Nanobody replacements against an ATP-cone protein

The target is an ATP-cone domain-containing protein from Candidatus Curtissbacteria.

Target sequence: MRLQVIKRDSSVEDFDQDKIARVVTAAGLKPSEGLDLAIRIGQWVQILEKSQITTYALREKIIEELQKVNPTVTQFYSQYEKQKDASS

Starting nanobody, numbered sequentially along the chain: QVQLVESGGGLVQAGGSLRLSCAASGRTSSIQLTGWFRQAPGKEREIVGAILASGGFTYYADSVRGRVTISRDYAQNTVYLQMNSLKPEDTAVYYCAALVGLLSSGSLKPSSFDYWGQGTQVTVSS

Every structure and effect described here comes from computer prediction, not measurement.

1. Problem: Binder L108, in CDR3, only grazes target L35 and D36. Frankly, is L to Y at position 108 good or bad news? Solution: Bad news: predicted binding suffers greatly, and the starting design remains the current lead. The variant has no reliable placement on the target, perhaps because the ring fits poorly in these surroundings.

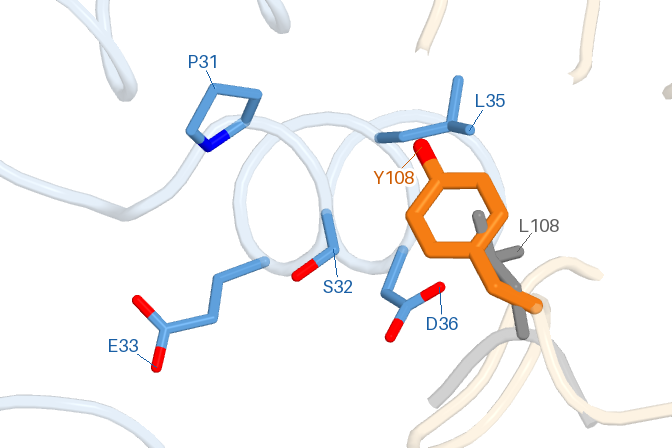
L to Y at position 108 overlaid on the earlier pose, with the old side chain gray, the new one orange, and target residues including S32, L35 and D36 blue. These views use one predicted model apiece and draw its polar contacts as dashes; only those that persist from model to model count as bonds in the text.

2. Problem: In CDR2, binder G56 and F57 make backbone hydrogen bonds to target D18, and F57 rests against target A21, R22 and L35. In CDR3, G106 brushes target D36. Say we engineer G to E at position 56, F to W at 57 and G to A at 106. Gain, loss or no real change? Solution: A large predicted loss. No dependable complex emerges. An acid near D18 or an oversized ring could be responsible, but neither is tested alone.

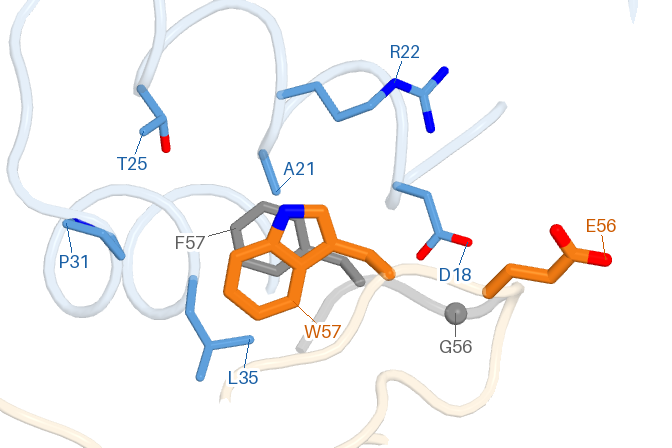
G to E at position 56 and F to W at 57, with target D18, A21, R22 and L35.

3. Problem: Binder F57 covers target A21, R22 and L35, while CDR3's L102 meets target Q43 and L108 skims the surface. What do F to L at position 57, L to R at 102 and L to E at 108 do to affinity? Solution: They sharply reduce predicted affinity. The pose is uncertain, so the lost ring and the new charges all remain suspects.

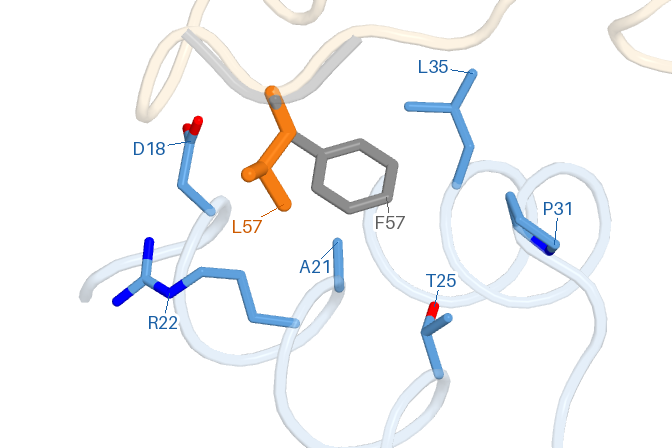
F to L at position 57, overlaid on the earlier pose beside target A21, R22 and L35.

4. Problem: Binder G101, in CDR3, has a backbone hydrogen bond to target Q43. Would G to N at position 101 be worth keeping? Solution: No, modelled binding declines steeply. No convincing pose appears. The loop may need glycine's flexibility to present its backbone.

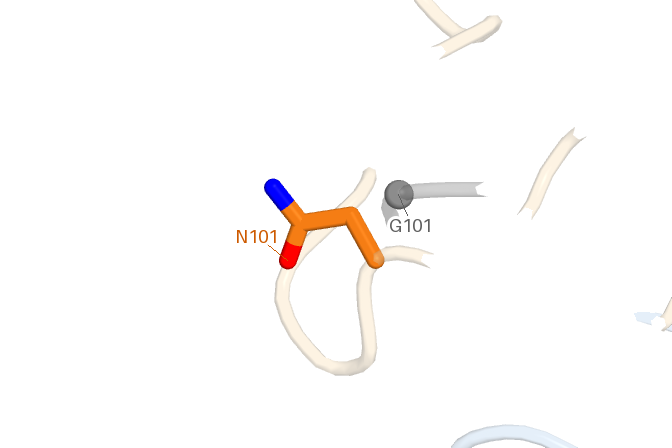
G to N at position 101, with no target residue near enough to draw.

5. Problem: Binder L102 leans on target Q43. Does L to Y at position 102 favor binding or disfavor it? Solution: Neither, the prediction suggests, so the current lead stays. Tyrosine still meets Q43, which gains a hydrogen bond from binder Q32. Binder L103 and S107 lose contacts with target R40 and D36, respectively, so the changes may cancel.

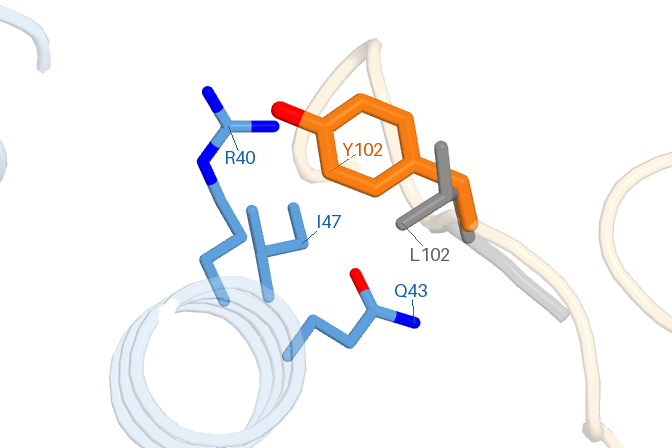
L to Y at position 102, with target R40, Q43 and I47.

6. Problem: Binder F57 lies against target A21, R22 and L35. Is F to K at position 57 good or bad news? Solution: Bad news: computed binding suffers severely. The variant cannot be placed with confidence. Lysine probably covers this largely nonpolar patch poorly and brings positive charge near R22.

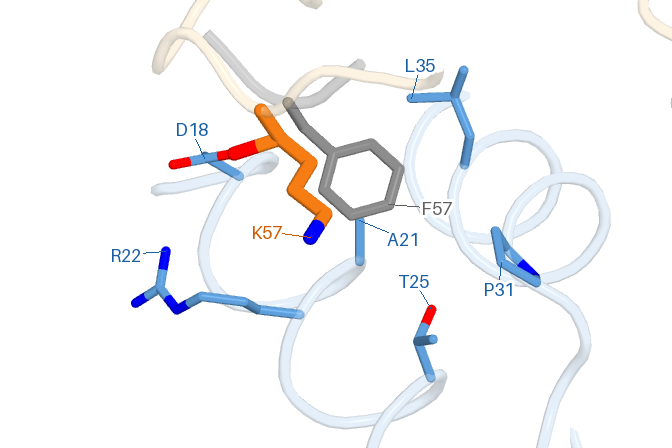
F to K at position 57, with target A21, R22 and L35.

7. Problem: Binder S107, in CDR3, makes a backbone hydrogen bond to target D36. Say we introduce S to K at position 107. Gain, loss or no real change? Solution: A predicted loss. With the pose unresolved the cause is unclear, but a nearby acid evidently does not guarantee that lysine helps.

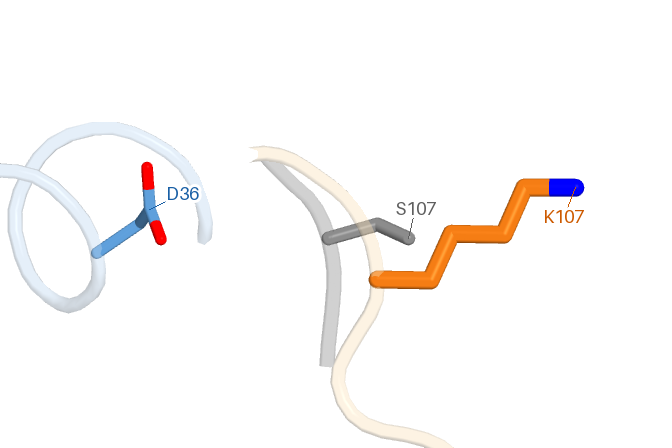
S to K at position 107, with target D36.

8. Problem: Binder S54, in CDR2, hydrogen-bonds to target Q17 and D18. A basic question: what does S to Y at position 54 do to affinity? Solution: It reduces predicted affinity. Tyrosine loses both bonds and merely brushes target M1 and Q17, while binder L103 comes off target R40. Serine's short reach probably puts its hydroxyl where it is needed.

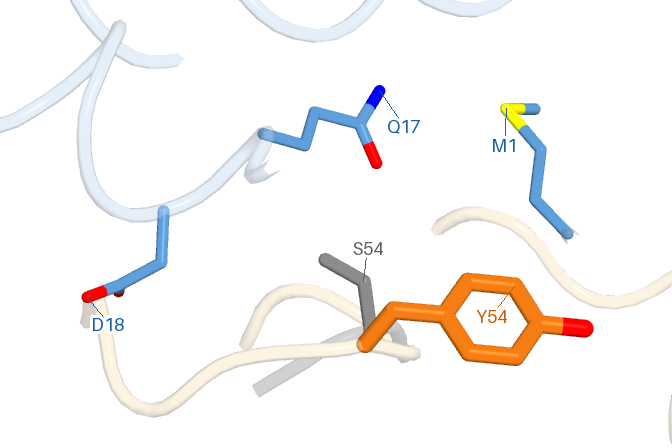
S to Y at position 54, with target M1, Q17 and D18.

9. Problem: Binder L99, in CDR3, lightly touches target I39 and Q43. Would L to F at position 99 be worth adopting? Solution: No, expected binding declines. There is no trustworthy pose to inspect, though light contact need not mean there is room for a ring.

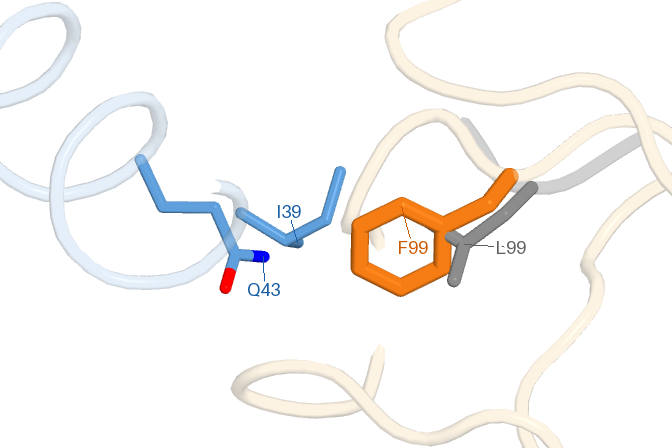
L to F at position 99, with target I39 and Q43.

10. Problem: In CDR2, binder L52 nestles against target Q17, D18, L35 and I39, and binder Y59 against target P31 and S32. CDR3's S105 has no lasting contact. Do L to V at position 52, Y to Q at 59 and S to E at 105 favor binding or disfavor it? Solution: They strongly disfavor it in the prediction. The placement becomes doubtful. Shortening the well-surrounded L52 is a plausible cause, but it is not isolated.

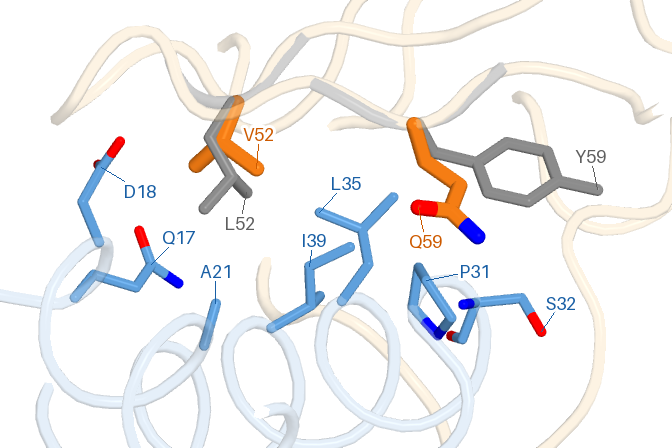
L to V at position 52 and Y to Q at 59, overlaid on the earlier pose beside target D18, P31, S32, L35 and I39.

11. Problem: Binder L33, in CDR1, sits against target L35 and I39. Is L to Y at position 33 good or bad news? Solution: Bad news: predicted binding suffers. Tyrosine keeps I39 but loses L35, although binder Q32 gains a hydrogen bond to target Q43. Leucine seems to fit this hydrophobic pair better.

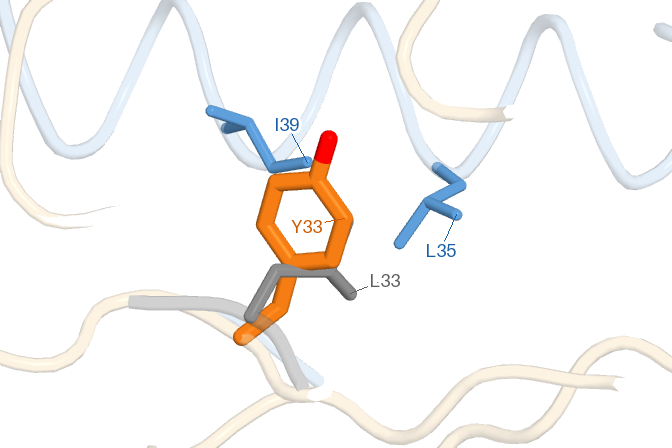
L to Y at position 33, with target L35 and I39.

12. Problem: Binder F57 covers the patch around target A21, binder L99 grazes target I39 and Q43, and binder L102 meets Q43. Say we combine F to L at position 57, L to I at 99 and L to D at 102. Gain, loss or no real change? Solution: A computed loss. No clear pose apportions the blame, though every variant so far that replaces F57 fares worse.

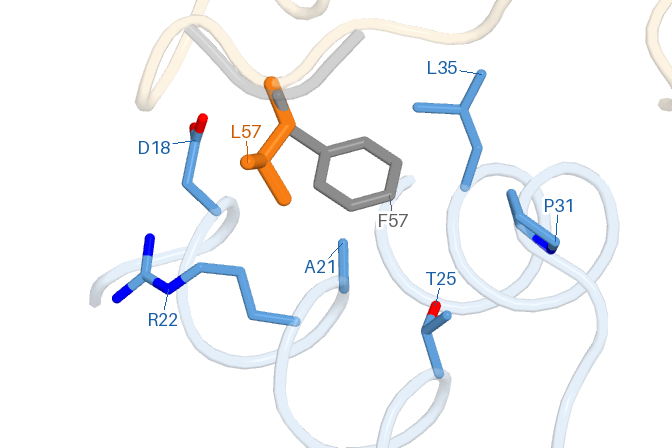
F to L at position 57, overlaid on the earlier pose near target D18, A21, R22 and L35.

13. Problem: Binder Q32, in CDR1, contacts target Q43, CDR2's G55 has a backbone hydrogen bond to target D18, and binder G106 skims target D36. What do Q to S at position 32, G to N at 55 and G to E at 106 do to affinity? Solution: They greatly reduce modelled affinity. The arrangement is uncertain, and repulsion between the new glutamate and D36 is only one possibility.

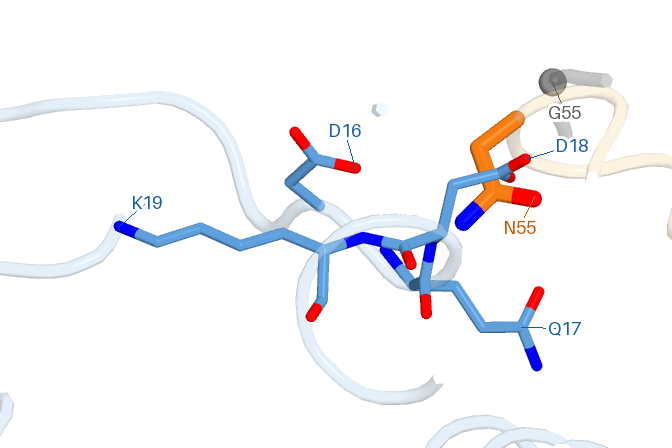
G to N at position 55, overlaid on the earlier pose beside target D16, Q17, D18 and K19.

14. Problem: Binder L99 just reaches target I39 and Q43. Would L to W at position 99 be worth keeping? Solution: No, predicted binding declines, and the starting design is still the current lead. As with phenylalanine, no firm pose results, suggesting that aromatic bulk fits poorly here.

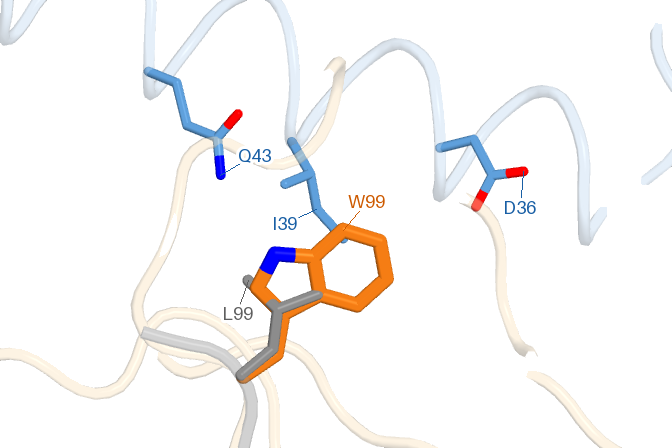
L to W at position 99, overlaid on the earlier pose beside target D36, I39 and Q43.

15. Problem: Binder S107 holds target D36 by a backbone hydrogen bond. Does S to P at position 107 favor binding or disfavor it? Solution: It favors predicted binding, and this variant becomes the current lead. Proline, lacking a backbone NH, instead presses against target L35 and D36. Binder Q32 and L103 gain hydrogen bonds to target Q43 and R40, respectively, while binder L102 leaves Q43. The new contacts may outweigh those lost.

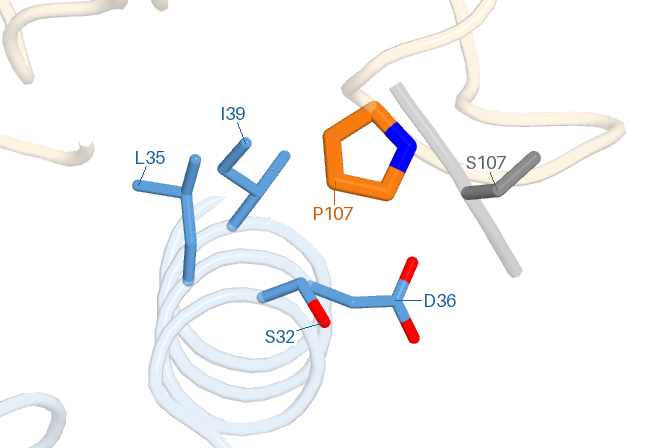
S to P at position 107, with the old binder overlaid on the new pose beside target L35 and D36.

16. Problem: In the current lead, G55 bonds through its backbone to target D18, binder Y59 contacts target P31 and S32, and binder L108 now rests on S32. Are G to K at position 55, Y to S at 59 and L to Y at 108 good or bad news? Solution: Good news: predicted binding rises, and all three replacements carry forward. K55 keeps the backbone bond, lies against target D16 and D18, and forms a salt bridge with D16. S59 touches P31, Y108 touches S32, and binder L99 settles onto target I39. The charge pairing may help, but no replacement earns sole credit. Y108, harmful alone in the starting design, may be accommodated by its altered surroundings.

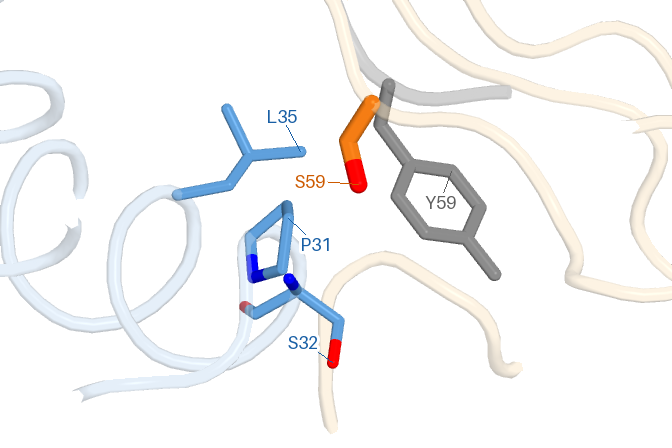
Y to S at position 59, with target P31, S32 and L35.

17. Problem: Binder P107 lies against target L35 and D36. Say we engineer P to S at position 107. Gain, loss or no real change? Solution: A predicted gain, making this the current lead. Serine hydrogen-bonds to D36 through both backbone and side chain. Since proline wins in variant 15, the preference probably depends on the three intervening replacements.

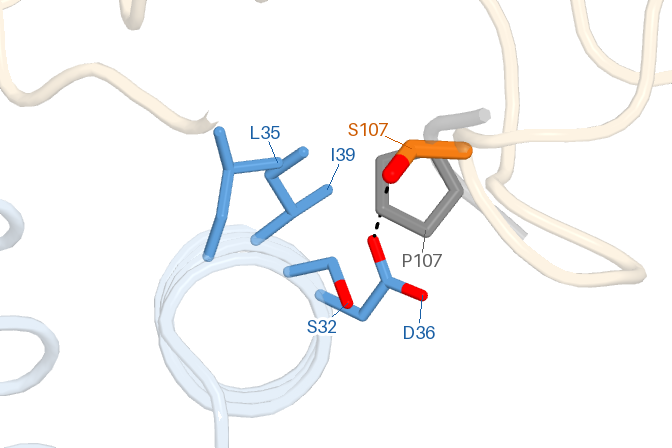
P to S at position 107, with target S32, L35, D36 and I39.

18. Problem: Binder L103, in CDR3, fits against target D36, I39 and R40, with backbone hydrogen bonds to target R40 and Q43. What does L to N at position 103 do to affinity? Solution: It sharply reduces expected affinity, so the current lead stands. No reliable pose remains, and polar asparagine probably cannot reproduce leucine's hydrophobic packing.

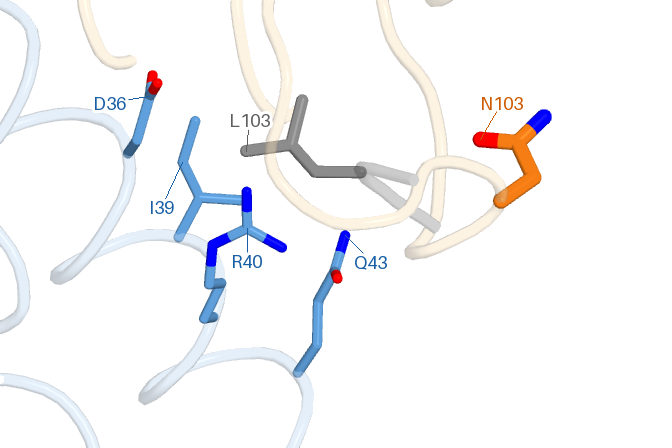
L to N at position 103, overlaid on the earlier pose beside target D36, I39, R40 and Q43.

The best design is variant 17, with a confidently modelled interface and far better predicted binding than the start. Its net replacements are G to K at position 55, Y to S at 59 and L to Y at 108.

Final sequence: QVQLVESGGGLVQAGGSLRLSCAASGRTSSIQLTGWFRQAPGKEREIVGAILASKGFTSYADSVRGRVTISRDYAQNTVYLQMNSLKPEDTAVYYCAALVGLLSSGSYKPSSFDYWGQGTQVTVSS

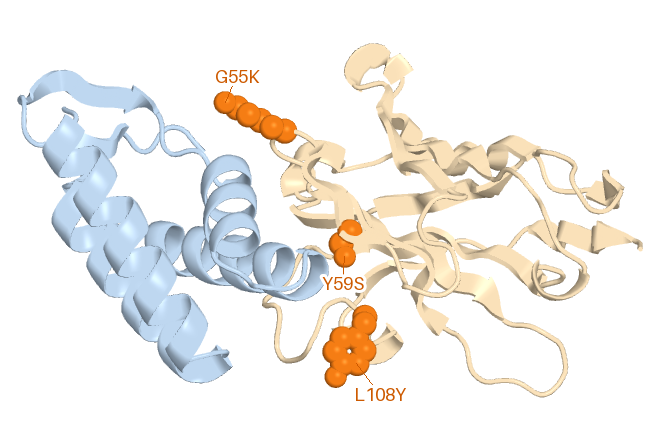
The final complex, with the target pale blue, the binder pale orange and the side chains that differ from the start as orange spheres.

What does this target want from a binder? The predictions favor hydrophobic cover around target L35 and I39, supplied by binder L33, L52 and L103, with the ring of binder F57 extending over target A21 and R22. Polar contacts surround that core. Binder S54 bonds to target Q17 and D18, the backbone of binder positions 55 to 57 holds D18, and binder K55 pairs with target D16. Binder S107 engages target D36, while binder Q32 and the backbones of G101 and L103 engage target Q43. Binder K55, S59 and Y108 are supported only as a set, with S59 ultimately bonding to the backbone of target S32.

On the binder, the predictions argue against aromatic bulk at 33, 54 and 99, lysine at 57 or 107, and asparagine at 101 or 103. Position 102 tolerates tyrosine without benefit. Preferences at 107 and 108 appear to depend on context, so they deserve another look whenever nearby residues change.